Reading a minibinder interface on a Pseudomonas otitidis glycosyltransferase, one mutant at a time

The target is a glycosyltransferase from Pseudomonas otitidis, possibly one domain of it. The binder is a 66-residue minibinder with three helices.

Target sequence: MGGVGEVDDARSIASVLAQFGPGPNLVFFGNMGRPENSRSITYFALFKWRRIRRVFPDAQLWVIGLAPGLFLRMLGRLVPGLKVAGAVDDPTPAFQAATICVAPLLFGAGVKIKVLQMLEAGATVVSTPVGAEGIEPTSRLVVVNNSEISERLVTDLQALNHMSPKPFQQVH
Starting design: MEDEEDEEDREEYRMMEELFRFFEKESGMSPDDDPKLDASKDPEYIRRLYRLLADFLRELDEEDDD

In silico complex, binder last:
Amino acid sequence: MGGVGEVDDARSIASVLAQFGPGPNLVFFGNMGRPENSRSITYFALFKWRRIRRVFPDAQLWVIGLAPGLFLRMLGRLVPGLKVAGAVDDPTPAFQAATICVAPLLFGAGVKIKVLQMLEAGATVVSTPVGAEGIEPTSRLVVVNNSEISERLVTDLQALNHMSPKPFQQVH
Amino acid sequence: MEDEEDEEDREEYRMMEELFRFFEKESGMSPDDDPKLDASKDPEYIRRLYRLLADFLRELDEEDDD
């Protein structure tokens, strides 16, 4: 069910999609009650996201999933482009609409079902080796070390923008 | 440990953990906790937490300017 769990008040994915910007729209999905999700996305938002925003000033990072804590919600109010959505009924339409899905996981063991879900929805996924653990190689799964993830995202977004009939704003 | 780890990343992660400890001291909550705390907290207390976080973010922006 949406946001990796069923909650009575999960918001509709349609309401999230209605708030997507002109692009690029990046999507992270996970149960934020688990530290491997909440700490990894928090680290990404603090130290990797600004570099992407400098090139793409309209970029949005959508953090979707159950139980975002107070700290992450506070970040969503302070960090430009960071959108902390909370639980949704079905994240698949967001995976389909995303410019790129991200799995910048720093720790955690096993196959990440969300990455499989993103790939099955047709998304391009940029992931760390942790996020890609145990998943068969495919052209839509880009695996990079965390130290290189911002640069790789900028490169991939620029390539997508160059091919787009309706490019999103970027700064040179 | 097998490969070189980016020292900048390791230091950044430590900065985040230090911010979490400071947040826990100020709020009495883990950064990962459910935000139900806001139901009974003094508005000025919450404002101080936002100020703390905003100051931290501003310092990060200044370091990235080089």

In the starting model, helices 1 and 3 and the loop after helix 1 cover a greasy patch on the target: Tyr43, Leu46, Phe47, Leu70, Phe71, Met74 and Leu78. Binder residues Met16, Phe20, Phe23 and Leu53 fill much of it. Around the patch the target is basic, and the binder answers with acids: Asp9 and Glu12 reach Lys48, while Asp61, Asp64 and Asp65 face Arg50. Every structure here is predicted, and every ranking is a model's reading of the interface, not a laboratory measurement. Each mutant is compared with the working design, which changes only when a mutant ranks better.

1. Q: What happens with alanine in place of Glu12, on helix 1, and leucine in place of Ala54, on helix 3? A: This mutant ranks far worse, and the starting design stays the working design. Glu12 hydrogen-bonds to the target's Tyr43 and forms a salt bridge with Lys48; Ala12 keeps only contact with Tyr43 and Phe47. Residue 54 just grazes Leu78 either way. Losing the charge that meets Lys48 probably hurts, though the two mutations are not separated.

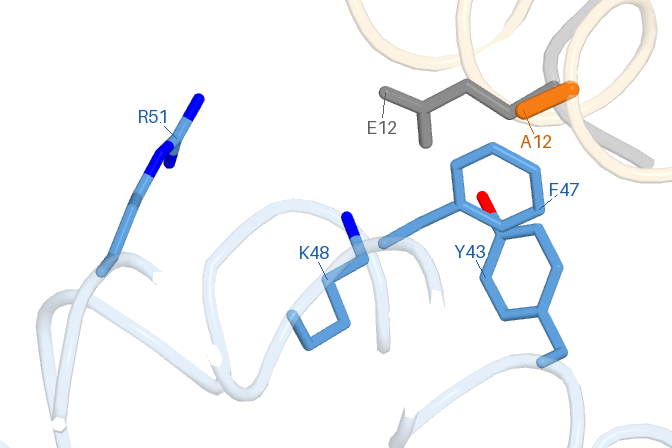
Alanine in place of Glu12 (old side chain gray, new one orange), near target residues Tyr43, Phe47 and Lys48 in blue. Throughout, dashed lines are the polar contacts of just the one model drawn; a bond that most other predictions lack is treated as absent in the text.

2. Q: What if leucine takes the place of Tyr13, on helix 1, and phenylalanine that of Tyr50, on helix 3? A: The calculation sees about the same quality, so neither mutation is carried forward. Leu13 still rests against the target's Tyr43 but leaves Leu106. Phe50 keeps its contacts with Met74, Arg77 and Leu78 and gives up a hydrogen bond to Arg77. The aromatic ring, retained at position 50, may matter more there than the hydroxyl.

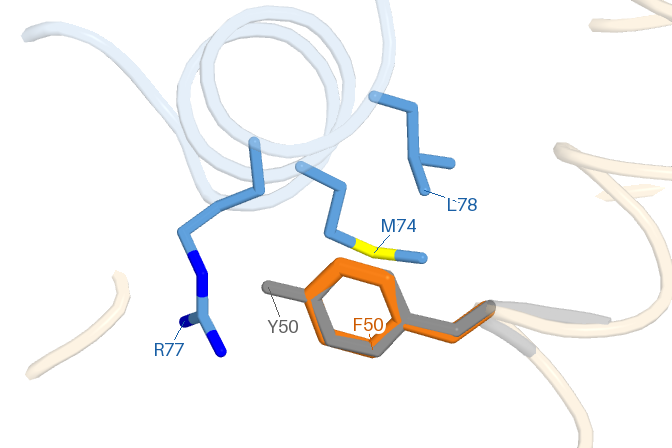
Phenylalanine in place of Tyr50, beside target residues Met74, Arg77 and Leu78.

3. Q: How does the interface take glutamine in place of Glu12 and glutamate in place of Leu57, on helix 3? A: It is disfavored by the calculation, and the working design stands. Gln12 keeps the hydrogen bond to the target's Tyr43 and the contact with Phe47, but the salt bridge with Lys48 is gone. Leu57 touches Leu75, Leu78 and Val79; Glu57 holds only Val79. A lost charge pair and a charge placed among greasy residues could each contribute.

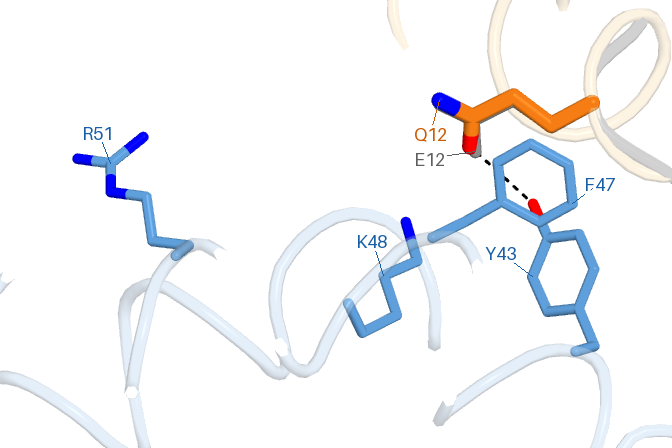
Glutamine in place of Glu12, near target residues Tyr43, Phe47 and Lys48.

4. Q: What do alanine in place of Asp33, in the loop after helix 1, and isoleucine in place of Leu53, on helix 3, do together? A: The pair ranks better, and both mutations enter the working design. Ala33 keeps the backbone-to-backbone hydrogen bond with the target's Leu70. Ile53 stays against Phe71, Met74 and Leu78 but leaves Leu75, while the binder's Phe56 gains Phe47. These modest shifts do not clearly explain the gain.

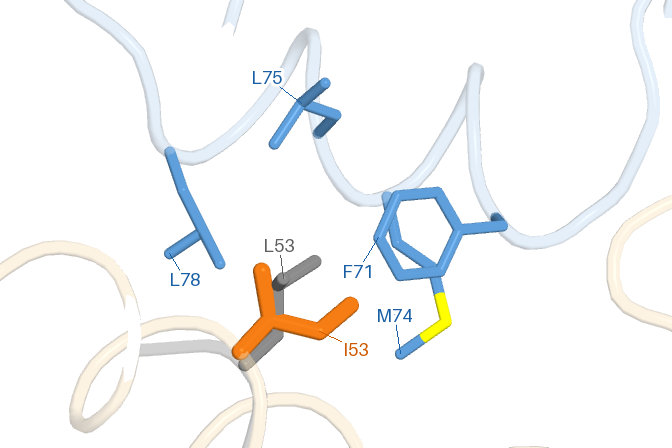
Isoleucine in place of Leu53, among target residues Phe71, Met74, Leu75 and Leu78.

5. Q: Can phenylalanine stand in place of Glu12, with valine in place of Ile53? A: The mutant ranks far lower and is dropped. Phe12 touches only the target's Tyr43, losing the hydrogen bond there, the salt bridge with Lys48 and the contact with Phe47. Val53, a smaller side chain, keeps Phe71 and Leu78 but not Met74. An uncharged ring cannot replace the acid's pairing with Lys48, a likely part of the loss.

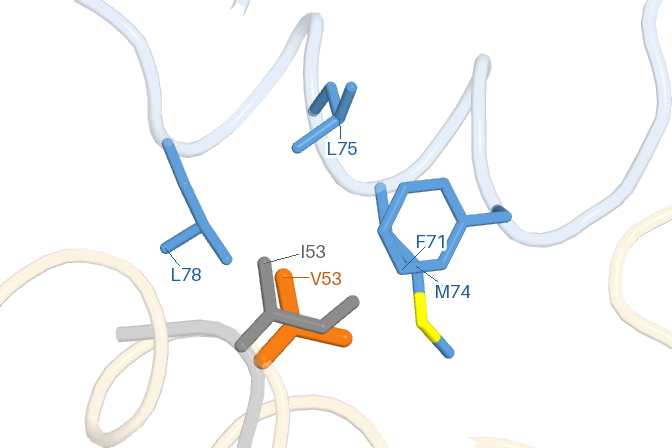
Valine in place of Ile53, among target residues Phe71, Met74, Leu75 and Leu78.

6. Q: What follows from histidine in place of Ala33 and asparagine in place of Lys36, at helix 2? A: The working design ranks higher than this mutant and is kept. His33 preserves the backbone hydrogen bond with the target's Leu70. Lys36 only skims Val7 and Asp8, and Asn36 reaches nothing steadily. Elsewhere, the binder's Asp65 loses its salt bridge with Arg50. The contacts do not show which change matters.

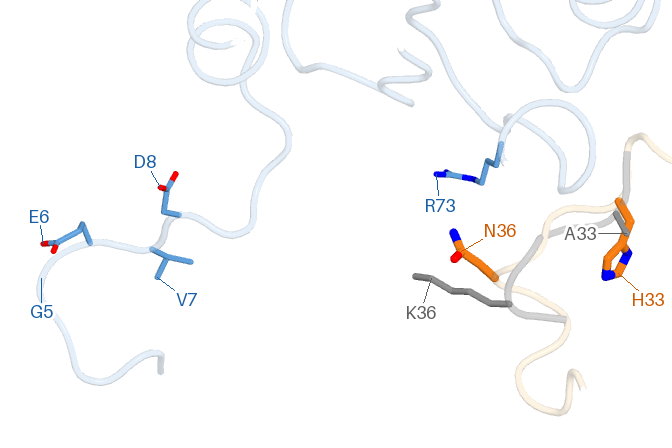
Histidine in place of Ala33 and asparagine in place of Lys36, near target residues Val7, Asp8 and Arg73.

7. Q: And histidine in place of Ala33 again, now with arginine in place of Tyr50? A: The calculation strongly disfavors it, and neither mutation is kept. Tyr50 lies against the target's Met74, Arg77 and Leu78; Arg50 retains only Leu78 and sits near Arg77, where two positive charges probably repel. The loop suffers too: residue 33 loses its backbone hydrogen bond with Leu70, and Pro31 loses its own with Leu70 and Phe71.

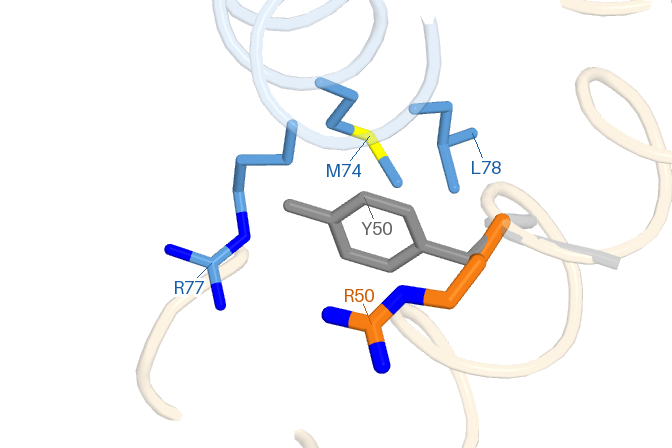
Arginine in place of Tyr50, near target residues Met74, Arg77 and Leu78.

8. Q: Near the end of helix 3, what do asparagine in place of Asp61 and glutamate in place of Asp65 change? A: Very little: the mutant ranks level with the working design, which stays. Asn61 swaps a salt bridge with the target's Arg50 for a hydrogen bond to it, and Glu65 loses its own salt bridge there. The binder's Asp64 still offers a negative charge nearby, which may soften the loss.

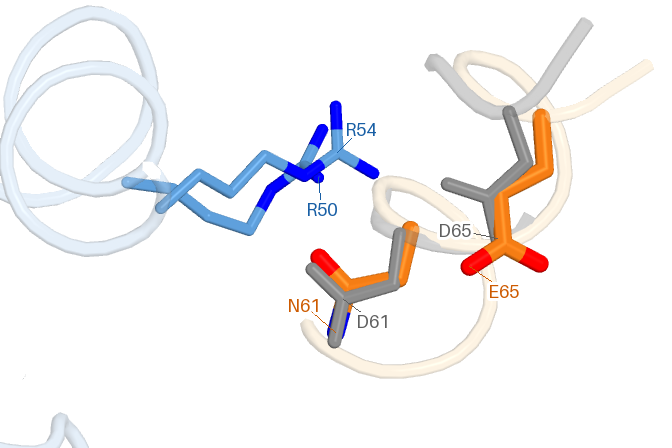
Asparagine in place of Asp61 and glutamate in place of Asp65, near target residues Arg50 and Arg54.

9. Q: Does leucine in place of Tyr13 fare differently when paired with glutamate in place of Asp61? A: No clear difference emerges in the ranking, and the working design is unchanged. Leu13 keeps the target's Tyr43 and loses Leu106. Glu61 stays against Arg50 without the salt bridge. Meanwhile, the binder's Lys36 gains a salt bridge with Asp8, which may offset some of what is lost.

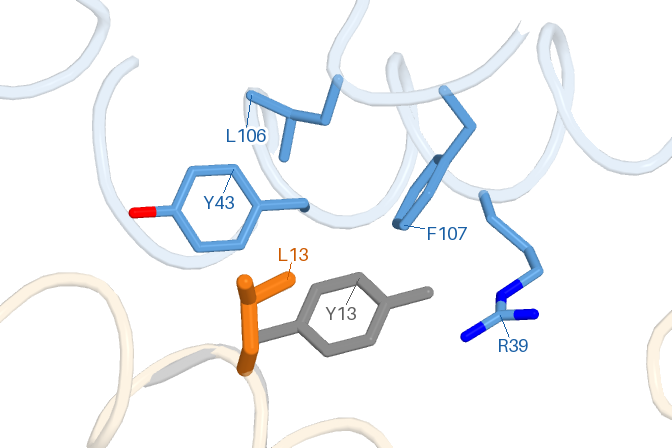
Leucine in place of Tyr13, near target residues Arg39, Tyr43, Leu106 and Phe107.

10. Q: At helix 2, what do alanine in place of Pro35 and serine in place of Lys36 do? A: They leave the ranking about where it was, and neither is adopted. Pro35 rests against the target's Gly69 and Arg73; Ala35 instead makes a backbone hydrogen bond to Arg73. Ser36 has no steady partner, but Lys36 has only a glancing touch to lose. The new hydrogen bond may compensate for the smaller side chain.

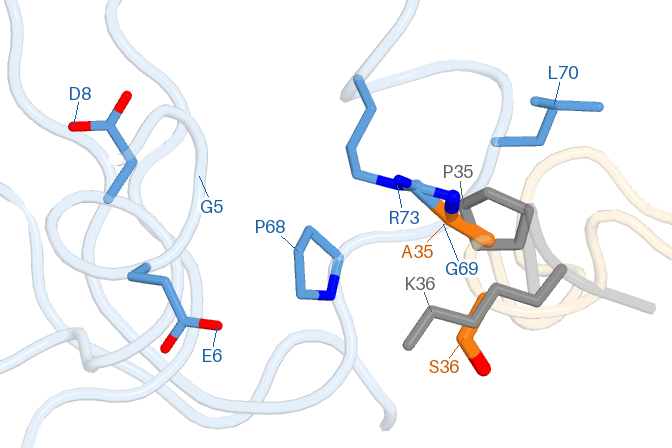
Alanine in place of Pro35 and serine in place of Lys36, near target residues Asp8, Gly69 and Arg73.

11. Q: Near the start of helix 1, what if proline replaces Glu5 and asparagine replaces Asp6? A: The ranking hardly moves, so the working design remains. Residue 5 has no steady target contact before or after, and residue 6 merely brushes the target's Ser147 in both versions. With so little contact at stake, a small effect is unsurprising.

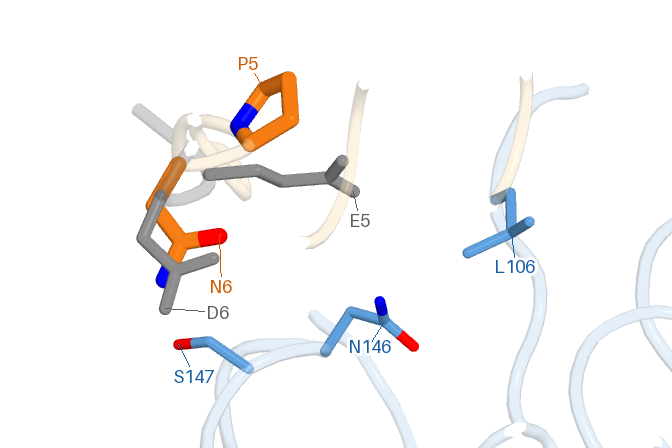
Proline in place of Glu5 and asparagine in place of Asp6, near target residues Asn146 and Ser147.

12. Q: What about leucine in place of Glu5, together with phenylalanine in place of Tyr50? A: Again the two designs rank about equally, and nothing is carried forward. Leu5 now touches the target's Asn146. Phe50 keeps all three of the tyrosine's neighbors, Met74, Arg77 and Leu78. In the working design the hydroxyl of Tyr50 makes no recorded hydrogen bond, so its removal probably costs little.

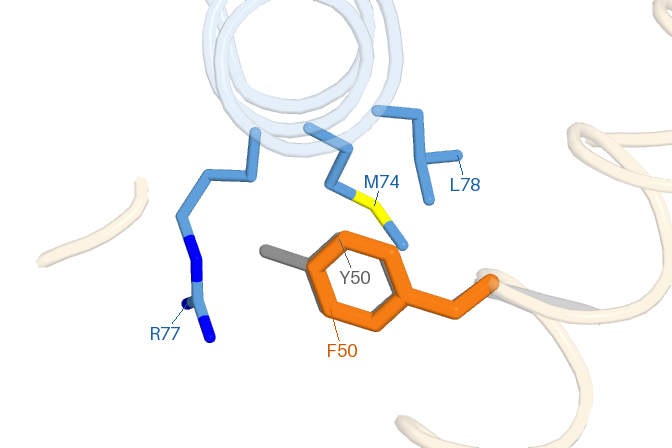
Phenylalanine in place of Tyr50, beside target residues Met74, Arg77 and Leu78.

13. Q: What comes of valine in place of Pro31, in the loop, and alanine in place of Asp38, on helix 2? A: The mutant is favored by the calculation, and both mutations join the working design. Val31 keeps the backbone hydrogen bonds with the target's Leu70 and Phe71 and the contact with Phe71. Ala38 touches Leu70, where Asp38 had no steady contact; a small greasy side chain plausibly suits that neighbor better than a charge. Asp65 also shifts its salt bridge from Arg50 to Arg54. The two mutations' shares remain unknown.

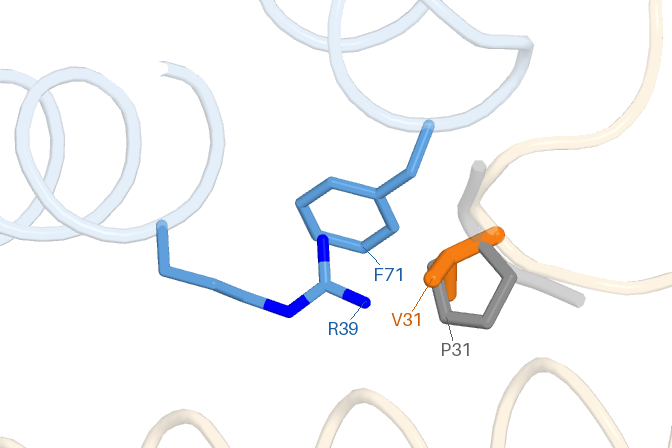
Valine in place of Pro31, near target residues Arg39 and Phe71.

14. Q: Tyr13 now touches the target's Arg39, Tyr43, Leu106 and Phe107. What if leucine replaces it, with leucine also in place of Glu2, near the chain's start? A: The mutant ranks on a par with the working design, which is retained. Leu13 keeps only Tyr43, and Leu2 finds no steady contact. The contacts surrendered at position 13 seem to carry little weight in the prediction.

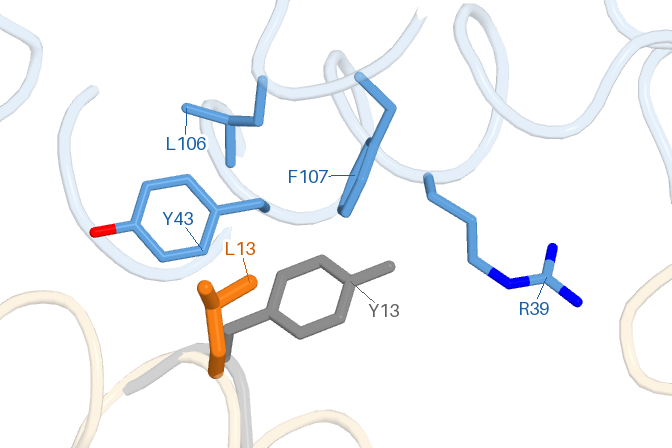
Leucine in place of Tyr13, near target residues Arg39, Tyr43, Leu106 and Phe107.

15. Q: What happens with isoleucine in place of Glu12 and methionine in place of Phe23, both on helix 1? A: It ranks far worse, and the working design stays. The model no longer settles on a placement, so new contacts cannot be read. What was at stake is clear: Glu12's bonds to the target's Tyr43 and Lys48, and Phe23's contacts with Leu70, Phe71 and Met74. Isoleucine cannot supply the lost charge, one plausible cause.

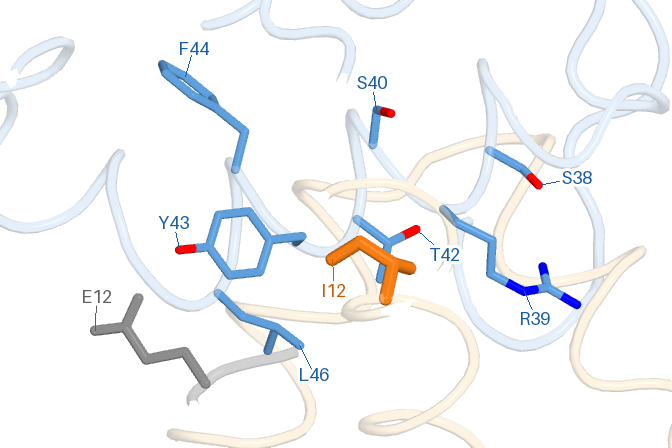
Isoleucine in place of Glu12, laid onto the earlier design's pose near target residues Arg39, Thr42 and Tyr43.

16. Q: How do isoleucine in place of Met15, on helix 1, and glutamate in place of Lys36 compare? A: They come out about even with the working design and are not adopted. Ile15 still rests against the target's Phe47, one greasy side chain replacing another. Lys36 now has a salt bridge with Asp8, which Glu36 cannot form, yet the ranking scarcely responds.

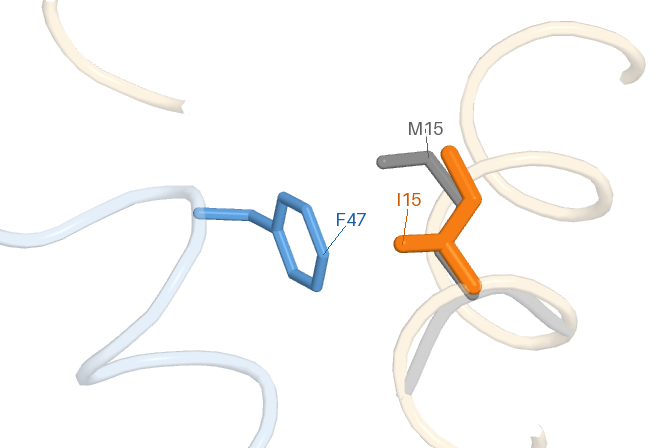
Isoleucine in place of Met15, near target residue Phe47.

17. Q: What if asparagine replaces Glu4, on helix 1, and alanine replaces Pro35? A: This one falls far below the working design and is rejected. Its placement on the target is uncertain, so no new contacts can be trusted. Glu4 has no steady contact to lose, and Pro35 touches Gly69 and Arg73. Since alanine at 35 ranked level in other company, the contacts do not explain this drop.

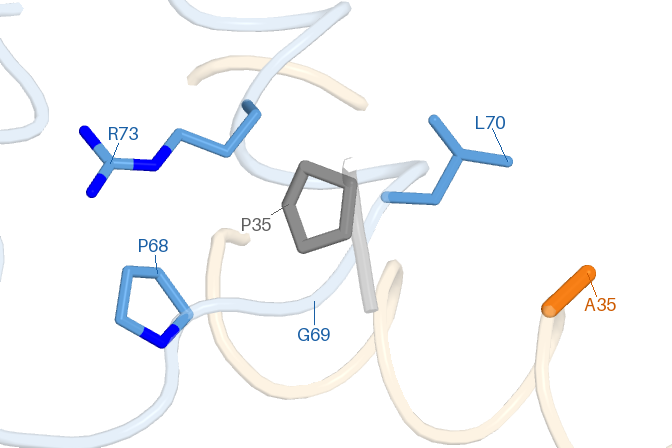
Alanine in place of Pro35, laid onto the earlier design's pose near target residues Gly69, Leu70 and Arg73.

18. Q: Can glutamate replace both Pro35 and Leu60, the latter on helix 3? A: The prediction turns sharply against it, ranking it far lower, and the working design holds. Here too the model finds no reliable placement. Leu60 lies against the target's Phe47 and Arg50, and Pro35 against Gly69 and Arg73. Putting a charge beside Phe47 is a likely problem, but the mutations cannot be judged apart.

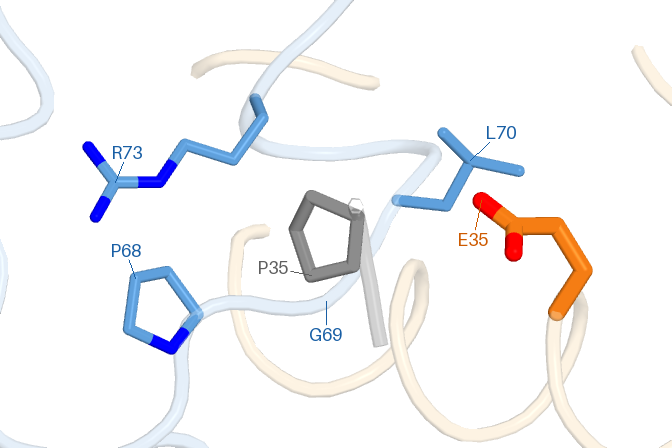
Glutamate in place of Pro35, laid onto the earlier design's pose near target residues Gly69, Leu70 and Arg73.

19. Q: Finally, what do threonine in place of Glu12 and asparagine in place of Phe23 do? A: The mutant ranks far worse and is discarded. Thr12 now touches the target's Phe71, while Asn23 meets Tyr43 and Phe47, which were Glu12's neighbors. This exchange suggests that helix 1 sits differently. The acid's link to Lys48 is gone, and polar Asn23 is a poor substitute for a greasy ring.

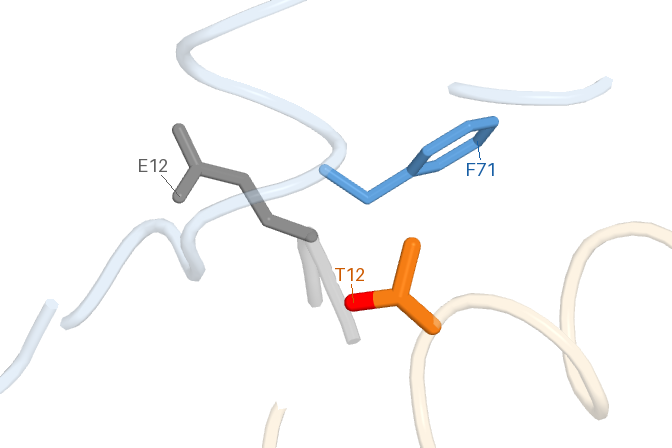
Threonine in place of Glu12, with the old binder laid onto the new pose, near target residue Phe71.

The overall best is therefore the working design from mutant 13. It carries valine at 31, alanine at 33 and 38, and isoleucine at 53, and it ranks far better than the starting design.

Final design: MEDEEDEEDREEYRMMEELFRFFEKESGMSVDADPKLAASKDPEYIRRLYRLIADFLRELDEEDDD

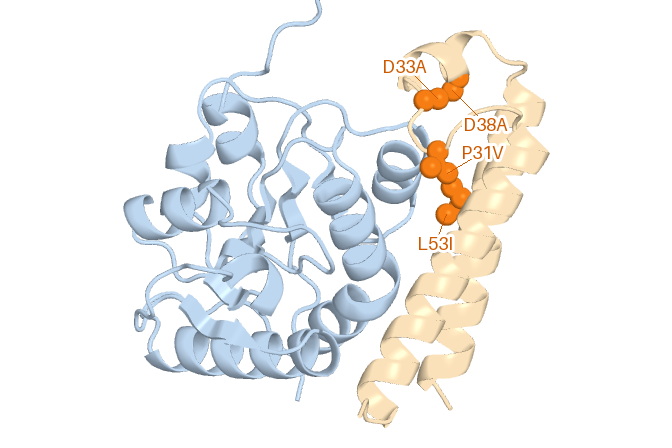
The whole final complex, target pale blue and binder pale orange, with the side chains that differ from the start as orange spheres.

What does this target want from a binder? The predictions favor an acid at position 12, facing Tyr43 and Lys48. Alanine, glutamine, phenylalanine, isoleucine and threonine all rank lower there, though always alongside a second mutation. Asp9, never mutated, makes similar polar contacts and is sensibly kept.

Over the greasy patch, the predictions favor greasy side chains: phenylalanine at 23, isoleucine at 53, and leucine at 57 and 60. Evidence against polar or charged replacements at 23, 57 and 60 comes only from paired mutations. Position 50 accepts tyrosine or phenylalanine, while arginine, tested alongside histidine 33, looks unwise near Arg77. Position 13 tolerates leucine, and position 15 isoleucine.

In the loop and helix 2, valine 31, alanine 33 and alanine 38 belong to favored pairs, so their separate worth is unproven. Histidine at 33 appears only in disfavored mutants. Alanine at 35 gives mixed results, and position 36 shows no firm preference. At the end of helix 3, acids suit Arg50 and Arg54, but single positions there have some freedom. Above all, avoid giving up the acid at 12, burying charge in the greasy patch, or setting positive charge against the target's arginines.